The binder covers a surface where helices meet strands and an adjoining loop, with aromatic, aliphatic and acidic side chains close together. The target is a NIPSNAP domain-containing protein from a Chloroflexota bacterium, and the binder is a 126-residue nanobody. Every complex described here is modelled, and every binding outcome is computed rather than measured.

Target sequence: MIWTLAAWAGWRSSQVEAAEGLNMVRHRMHVVAEMGKYREAMAWISEMNAASRKLGLPEATAWSPISGEFNYIILETEYEDLASFDASQNKFQSDPQAMAVFRRGIDWGSHSHWPKDEVLISAPTIA

Starting nanobody: QVQLVESGGGLVQAGDSLRLSCAASGRTAIIYAVAWFRQAPGKEREFVAAIRWHYGITYYADSVRGRFTISKDNAKNTVNLRMNSLKSEDTAIYYCAAITYRNQGDPPEEGNYDYWGQGTQVTVSS

Predicted structure:
């Protein structure tokens, strides 16, 4: 009975969630390395990708702005849907070795310049 | 939609420890941060602690730093607040709240939180 009510409520939102579940999801993270630490930030990103690969998770593409701040890095990771994004994040965050790699980036990254990360869903365009 | 349910409140003596839990359900993948707020009788609701849902970055009010620890149990989608060295000033209704990626902002800012639990009472007697 409780599952029936949750399933019914999930059906009404599932038309939107089904569209979201069919849409590619992009996670974008903005990393600002401390001055003089760009090389360490790029090495850290490589280690993060190696940790993801070891766990069978998607790897991030790193982007550096051609203009603007020298130590600014954008990381983008693509997922098949929102559920796989959440599951991937939970698997990564539950692995002590992967989290040890992540925490090294926090130790030399600027928390005051850590911009909000974004979760984007591909949107259908009008044909 | 995100649903939040608090548990673990109760009556304790000053100096005791207590653990609050906030169970999240529904569309938990869109959660950006979860926080605890508290409201003592006759006072404004105030920020206590927050944790980024992904990555586990934490934030604390100065009044609780060093005494309270916020953490997330990834397997259970549960955020915990371990409260040590409790004082009578900690007596309040404690609310769990969530920001989604749609409205992300500073975790201490109450106005950014779209989803709220019903609260759990913590009473610290001297």
């Amino acid at each position: 009975m409780i599952w029936t009510l949750a399933a019914w409520a999930g059906w009404r939102s599932s038309q939107v969630e089904a569209a979201e579940g069919l849409n590619m999801v992009r996670h974008r993270m903005h990393v600002v390395a401390e001055m003089g630490k760009y090389r360490e930030a790029m090495a850290w990103i490589s280690e993060m990708n190696a940790a993801s690969r070891k766990l069978g998770l998607p790897e991030a593409t790193a982007w550096s702005p051609i203009s603007g701040e020298f130590n600014y890095i954008i990381l983008e990771t693509e997922y098949e849907d929102l559920a796989s994004f959440d599951a991937s994040q939970n698997k990564f965050q539950s692995d002590p070795q992967a989290m040890a790699v992540f925490r090294r980036g926090i130790d030399w990254g600027s928390h005051s310049h850590w911009p909000k990360d974004e979760v984007l869903i591909s949107a259908p365009t009008i044909a | 939609q995100v649903q939040l349910v608090e548990s673990g409140g109760g009556l304790v003596q000053a100096g005791d420890s207590l653990r609050l839990s906030c169970a999240a359900s529904g569309r938990t993948a869109i959660i950006y941060a979860v926080a605890w707020f508290r409201q003592a009788p006759g006072k404004e609701r105030e920020f206590v602690a927050a944790i980024r849902w992904h990555y586990g970055i934490t934030y604390y009010a100065d009044s609780v730093r060093g005494r309270f620890t916020i953490s997330k149990d990834n397997a259970k989608n549960t955020v915990n607040l371990r409260m040590n060295s409790l004082k009578s000033e900690d007596t309040a209704i404690y609310y769990c709240a969530a920001i989604t990626y749609r409205n992300q902002g500073d975790p201490p800012e109450e106005g950014n939180y779209d989803y709220w639990g019903q609260g759990t009472q913590v009473t610290v007697s001297s």

Numbering is sequential along each chain and follows no antibody scheme. Target residues are labelled as such; all others are the binder's. Each round starts from the best design so far, the incumbent.

## Round 1

How would you characterise the binding outcome of R52I, Y55N and I57H together?

Prediction: Greatly impaired binding. In the starting CDR2, R52 forms a salt bridge with target D117, Y55 rests against target M29, Q89 and F102, and I57 grazes target I106. The variant has no reliable pose. Losing both the charge and the large ring may be responsible, but the substitutions cannot be separated.

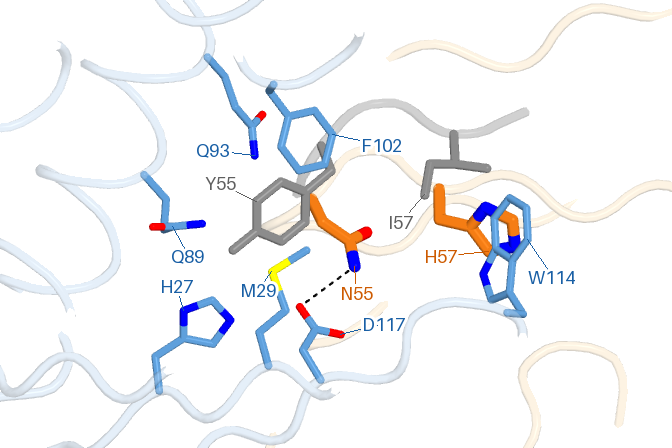
Y55N and I57H near target Q89, F102 and W114, with old side chains gray, new ones orange and target residues blue. These views use one predicted model apiece and draw its polar contacts as dashes; the text goes by what most predictions agree on, which may be fewer bonds.

## Round 2

Where does the H54Y, Y59K, Y101F variant stand relative to the incumbent?

Prediction: Ahead, and all three substitutions carry forward. Y54 keeps histidine's packing against target F85 and Q89 and adds a hydrogen bond to target D86. In CDR3, F101 gives up a hydrogen bond to target D117 but now touches target F85 as well as D117 and V119. Position 59 makes no lasting contact either way. The new contacts plausibly help, though no single substitution can be credited.

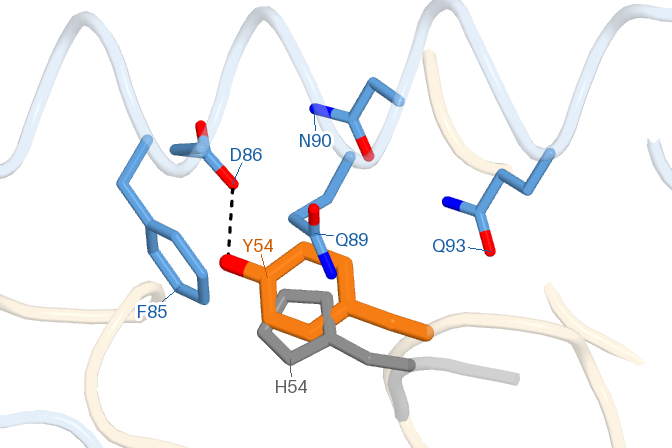
H54Y beside target F85, D86 and Q89.

## Round 3

Is the Y32P, A50M variant a stronger binder than the incumbent?

Prediction: No, much weaker. Y32 in CDR1 lies against target W114 and hydrogen-bonds to the backbone of target P115, while A50 in CDR2 just brushes target W114. The variant cannot be placed confidently. Proline lacks tyrosine's aromatic ring and hydroxyl, and methionine may crowd the target loop.

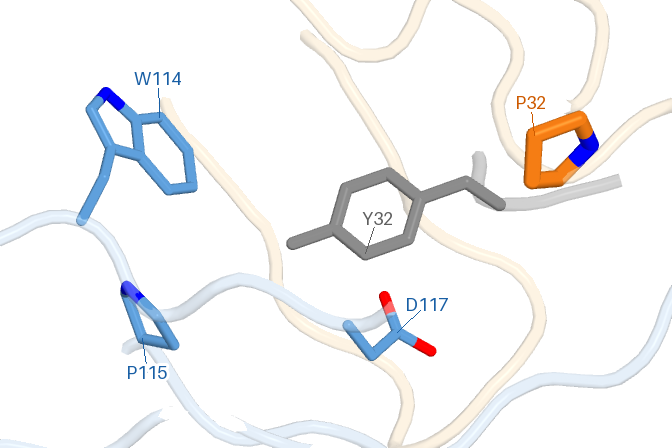
Y32P beside target W114, P115 and D117.

## Round 4

How does F101S change affinity for the target?

Prediction: It probably lowers it. F101 spans helix and strand, touching target F85, D117 and V119, whereas serine holds no steady contact. This space appears to need a large side chain.

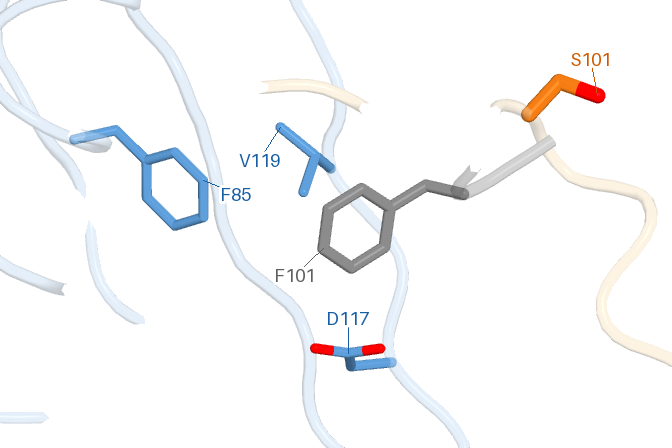
F101S with target F85, D117 and V119.

## Round 5

Does Y54F compromise binding relative to the incumbent?

Prediction: Yes, severely. Phenylalanine keeps the ring that meets target F85 and Q89 but lacks the hydroxyl that bonds to target D86, and no dependable pose emerges. Since only the hydroxyl is removed, that hydrogen bond is probably important.

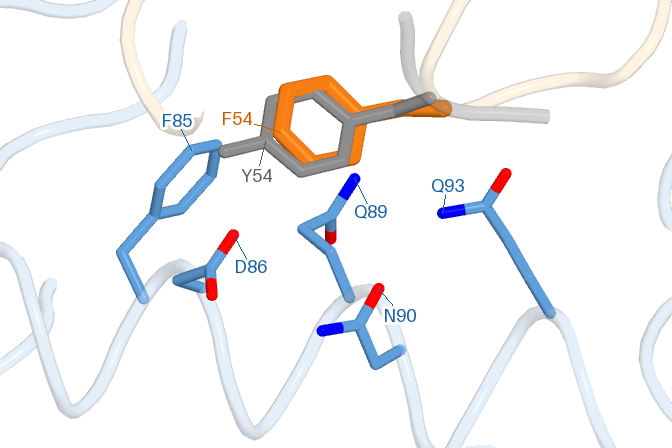
Y54F with target F85, D86 and Q89.

## Round 6

Is binding impaired by Y54F combined with F101Y?

Prediction: Yes, impaired. Position 54 loses its hydroxyl for target D86, while position 101 regains the one that originally bonded to target D117. The setback is smaller than with Y54F alone, suggesting partial compensation, but the pose is too uncertain for contacts to explain it.

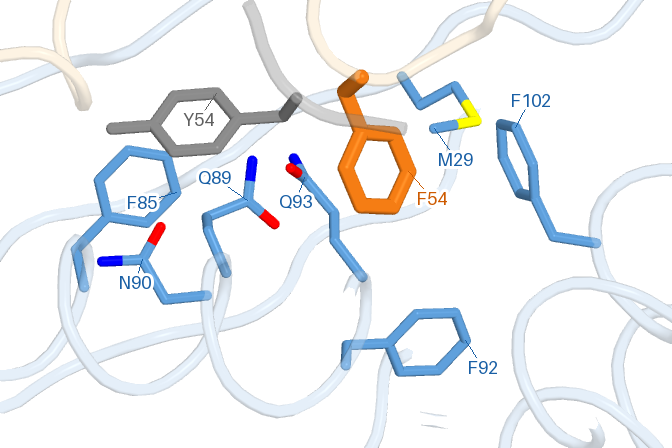
Y54F among target F85, Q89 and Q93.

## Round 7

What is the binding outcome of Y54W?

Prediction: Greatly impaired binding. The model finds no convincing arrangement. Tryptophan is aromatic and can donate a hydrogen bond, but its bulk and differently placed donor probably cannot reproduce tyrosine's fit against target F85, D86 and Q89.

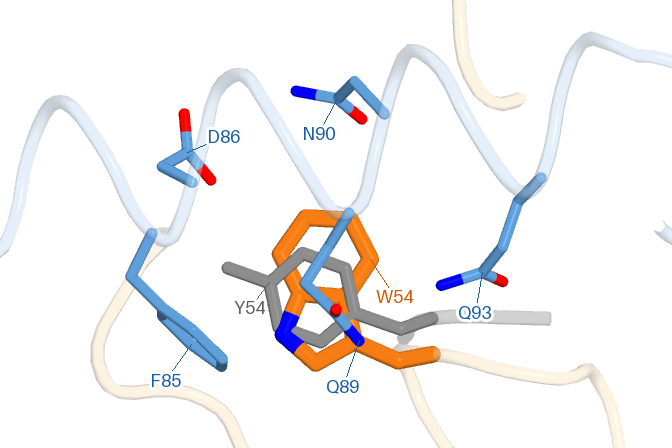
Y54W near target F85, D86 and Q89.

## Round 8

Where does Y32I stand against the incumbent?

Prediction: Far behind. Isoleucine is hydrophobic, but offers neither a flat ring for target W114 nor a hydroxyl for the backbone of target P115. No trustworthy pose results, suggesting that the target loop needs more than a greasy neighbour at position 32.

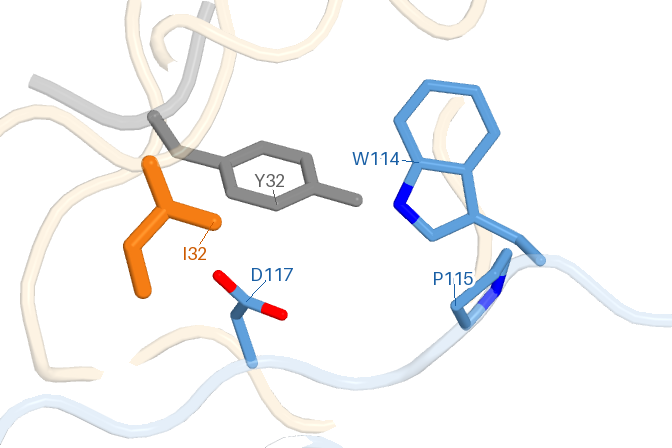
Y32I next to target W114, P115 and D117.

## Round 9

Does R52K make a stronger binder than the incumbent?

Prediction: Yes, stronger, and it is kept. Lysine preserves the salt bridge with target D117 and the packing against target W114, and adds a hydrogen bond to the backbone of target P115. Its compact charged tip may fit between these partners better than arginine's broad one. Elsewhere, Y55 gains contact with target Q93, and Q104 with target E118.

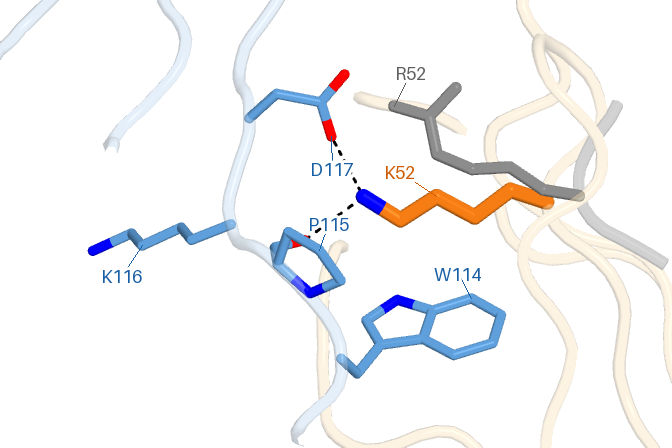
R52K beside target W114, P115 and D117.

## Round 10

What does Y55L do to affinity?

Prediction: It probably lowers it. Y55 lies against target Q89, F92, Q93, M99 and F102, hydrogen-bonding to target Q89 and, through its own backbone, to target Q93. Leucine touches only target F102 and D117. It seems too short and nonpolar to engage the helices fully.

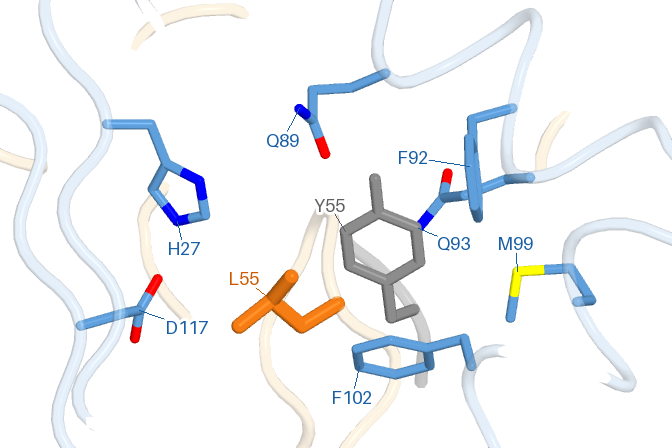
Y55L among target Q89, F92, M99 and F102.

## Round 11

Do Y54I, Y55D and F101W together compromise binding?

Prediction: Yes, severely. Both tyrosines that bond to target D86 and Q89 are gone, and the ring facing target F85, E118 and V119 grows. The complex is not reliably modelled. Aspartate is probably a poor match for the hydrophobic patch around position 55, but this round isolates none of the three.

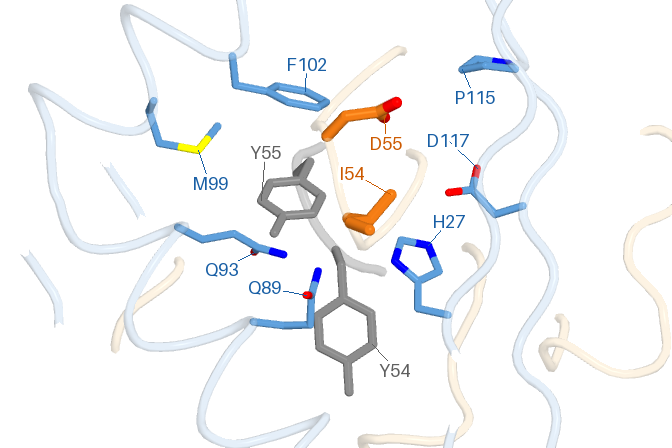
Y55D and Y54I near target Q89, Q93, M99 and F102.

## Round 12

Is binding impaired by A29H?

Prediction: Yes, impaired. A29 in CDR1 sits against target L82 and D86, and histidine retains only the first contact. Y32 trades its hydrogen bond to target W114 for one to target D117, and Y55 loses packing against target Q93 and M99. The larger residue may nudge the binder out of its seat.

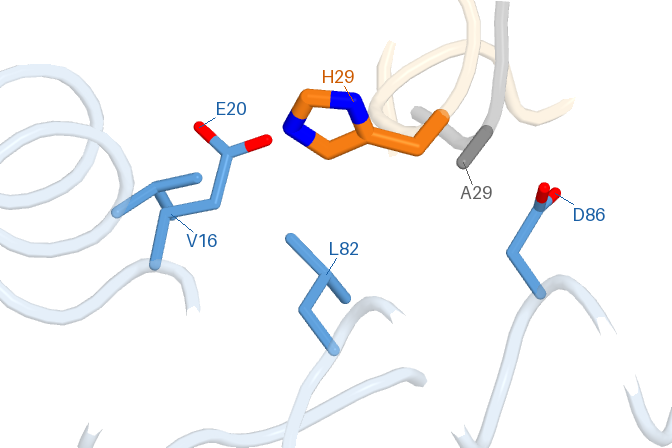
A29H beside target L82 and D86.

## Round 13

How would you describe binding after Y55T?

Prediction: Greatly impaired. No credible pose is found. Threonine retains a hydroxyl, but its short, branched side chain probably cannot both bond to target Q89 and cover target F92, M99 and F102 as tyrosine does.

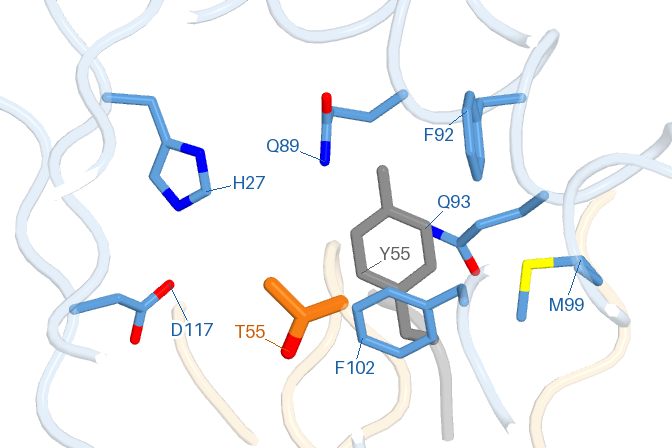
Y55T with target Q89, F92, M99 and F102.

## Round 14

Where does K52Q place the design relative to the incumbent?

Prediction: Behind it. Glutamine still leans on target W114 but loses the salt bridge to target D117 and the hydrogen bond to the backbone of target P115. Y55 also loses its hold on target Q93. Both lysine and arginine form the salt bridge, so positive charge appears valuable here.

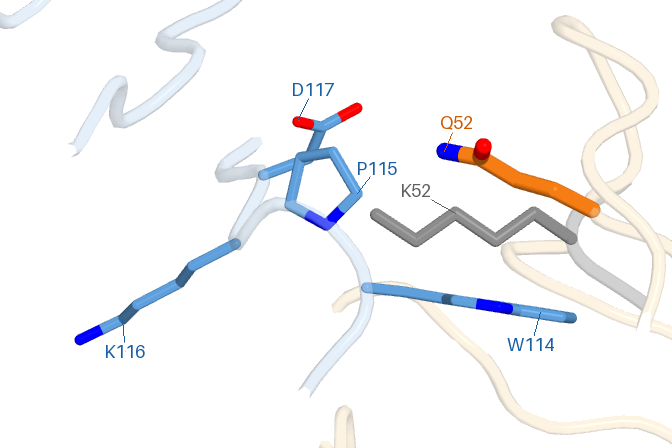
K52Q near target W114, P115 and D117.

## Round 15

Is the I51N, W53G, I57V variant a stronger binder?

Prediction: No, much weaker. I51 and W53 only skim target W114 and Q93, respectively; N51 has no stable contact and G53 only glancing ones. V57 keeps isoleucine's contacts with target F102 and P115. Yet the pose shifts: Y54 gains hydrogen bonds to target S88, and K52 loses its salt bridge to target D117. The substitutions may therefore act by altering the shape of CDR2.

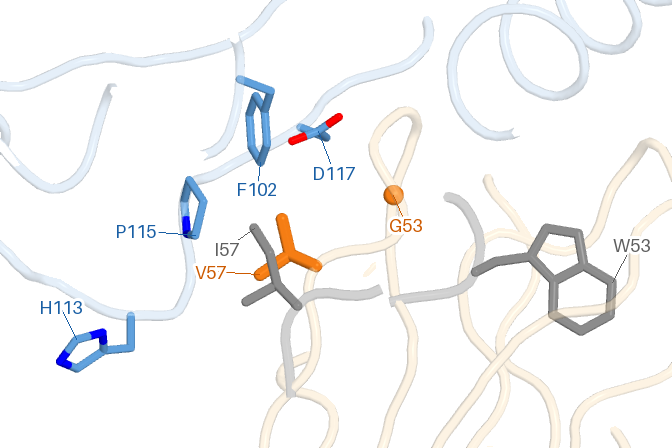
I57V and W53G with target F102, P115 and D117.

## Round 16

How do F101D and P107G together change affinity?

Prediction: They probably lower it sharply. CDR3 loses the ring that meets target F85, E118 and V119 and the proline that rests on target W114, and the pose becomes uncertain. Repulsion from the acidic strand and added loop flexibility could both contribute.

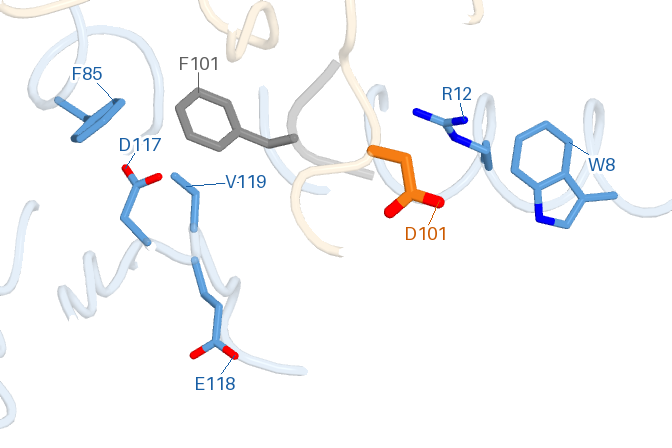
F101D near target F85, D117, E118 and V119.

## Round 17

Does Y55R compromise binding relative to the incumbent?

Prediction: No, it is an improvement and carries forward. Arginine keeps the hydrogen bond to target Q89, the backbone bond to target Q93 and the packing against target F92, M99 and F102. Length with a polar tip thus seems more important than aromaticity. Y32 gains a hydrogen bond to target D117, but Q104 loses its bond to that residue's backbone and F101 leaves target E118, so the contacts do not clearly explain the gain.

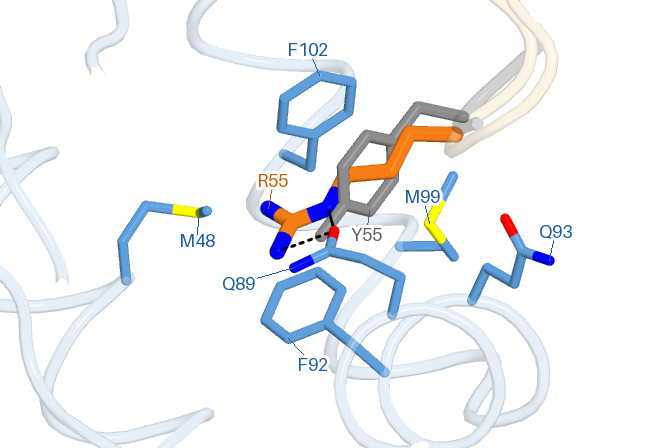
Y55R among target Q89, F92, M99 and F102.

## Round 18

Is binding impaired by I51A with F101W?

Prediction: Not at all; it is enhanced, and both are kept. Where F101 touches target F85 and V119, tryptophan also reaches target H27, D117 and E118. Position 51 hardly meets target W114 before or after. The broader ring is a plausible explanation, although its effect is not separated from that of I51A.

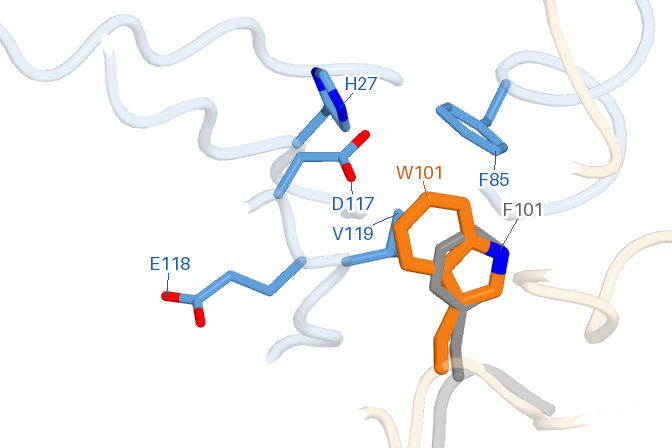
F101W with target H27, F85, D117, E118 and V119.

## What the target wants

The best design is the round 18 variant, carrying I51A, R52K, H54Y, Y55R, Y59K and Y101W relative to the start. It is predicted to bind far better than the starting nanobody, with a confidently modelled interface.

Final nanobody: QVQLVESGGGLVQAGDSLRLSCAASGRTAIIYAVAWFRQAPGKEREFVAAAKWYRGITKYADSVRGRFTISKDNAKNTVNLRMNSLKSEDTAIYYCAAITWRNQGDPPEEGNYDYWGQGTQVTVSS

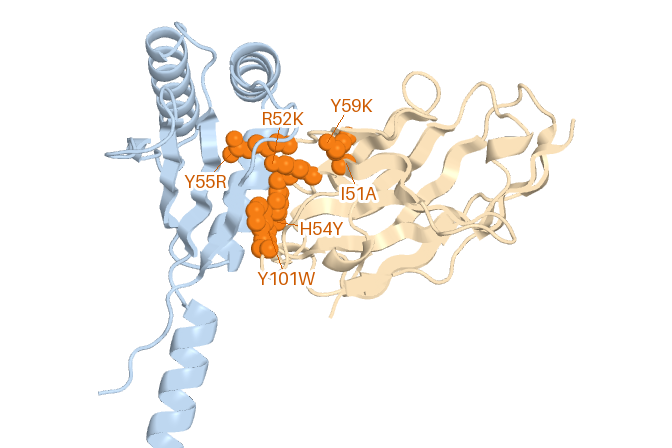
The final complex, with the target pale blue, the binder pale orange and side chains that differ from the start as orange spheres.

Along the helices, the predictions favor a small residue at position 29, tyrosine at 54 to hydrogen-bond with target D86, and a long, polar-tipped side chain at 55 that reaches target Q89 while covering target F92, M99 and F102. Arginine fares best there among those tried.

At the loop and strand, they favor tyrosine at 32 and lysine at 52, both engaging target W114 and D117. Position 101 appears to suit a large aromatic ring bridging target F85 and V119, while I57 and P107 add packing around target W114.

The predictions argue against histidine at 29, replacing either Y32 or Y54, removing the charge at 52, and shortening the side chains at 55 or 101. They also counsel care with combined substitutions in CDR2, where residues that scarcely touch the target may help position those that do.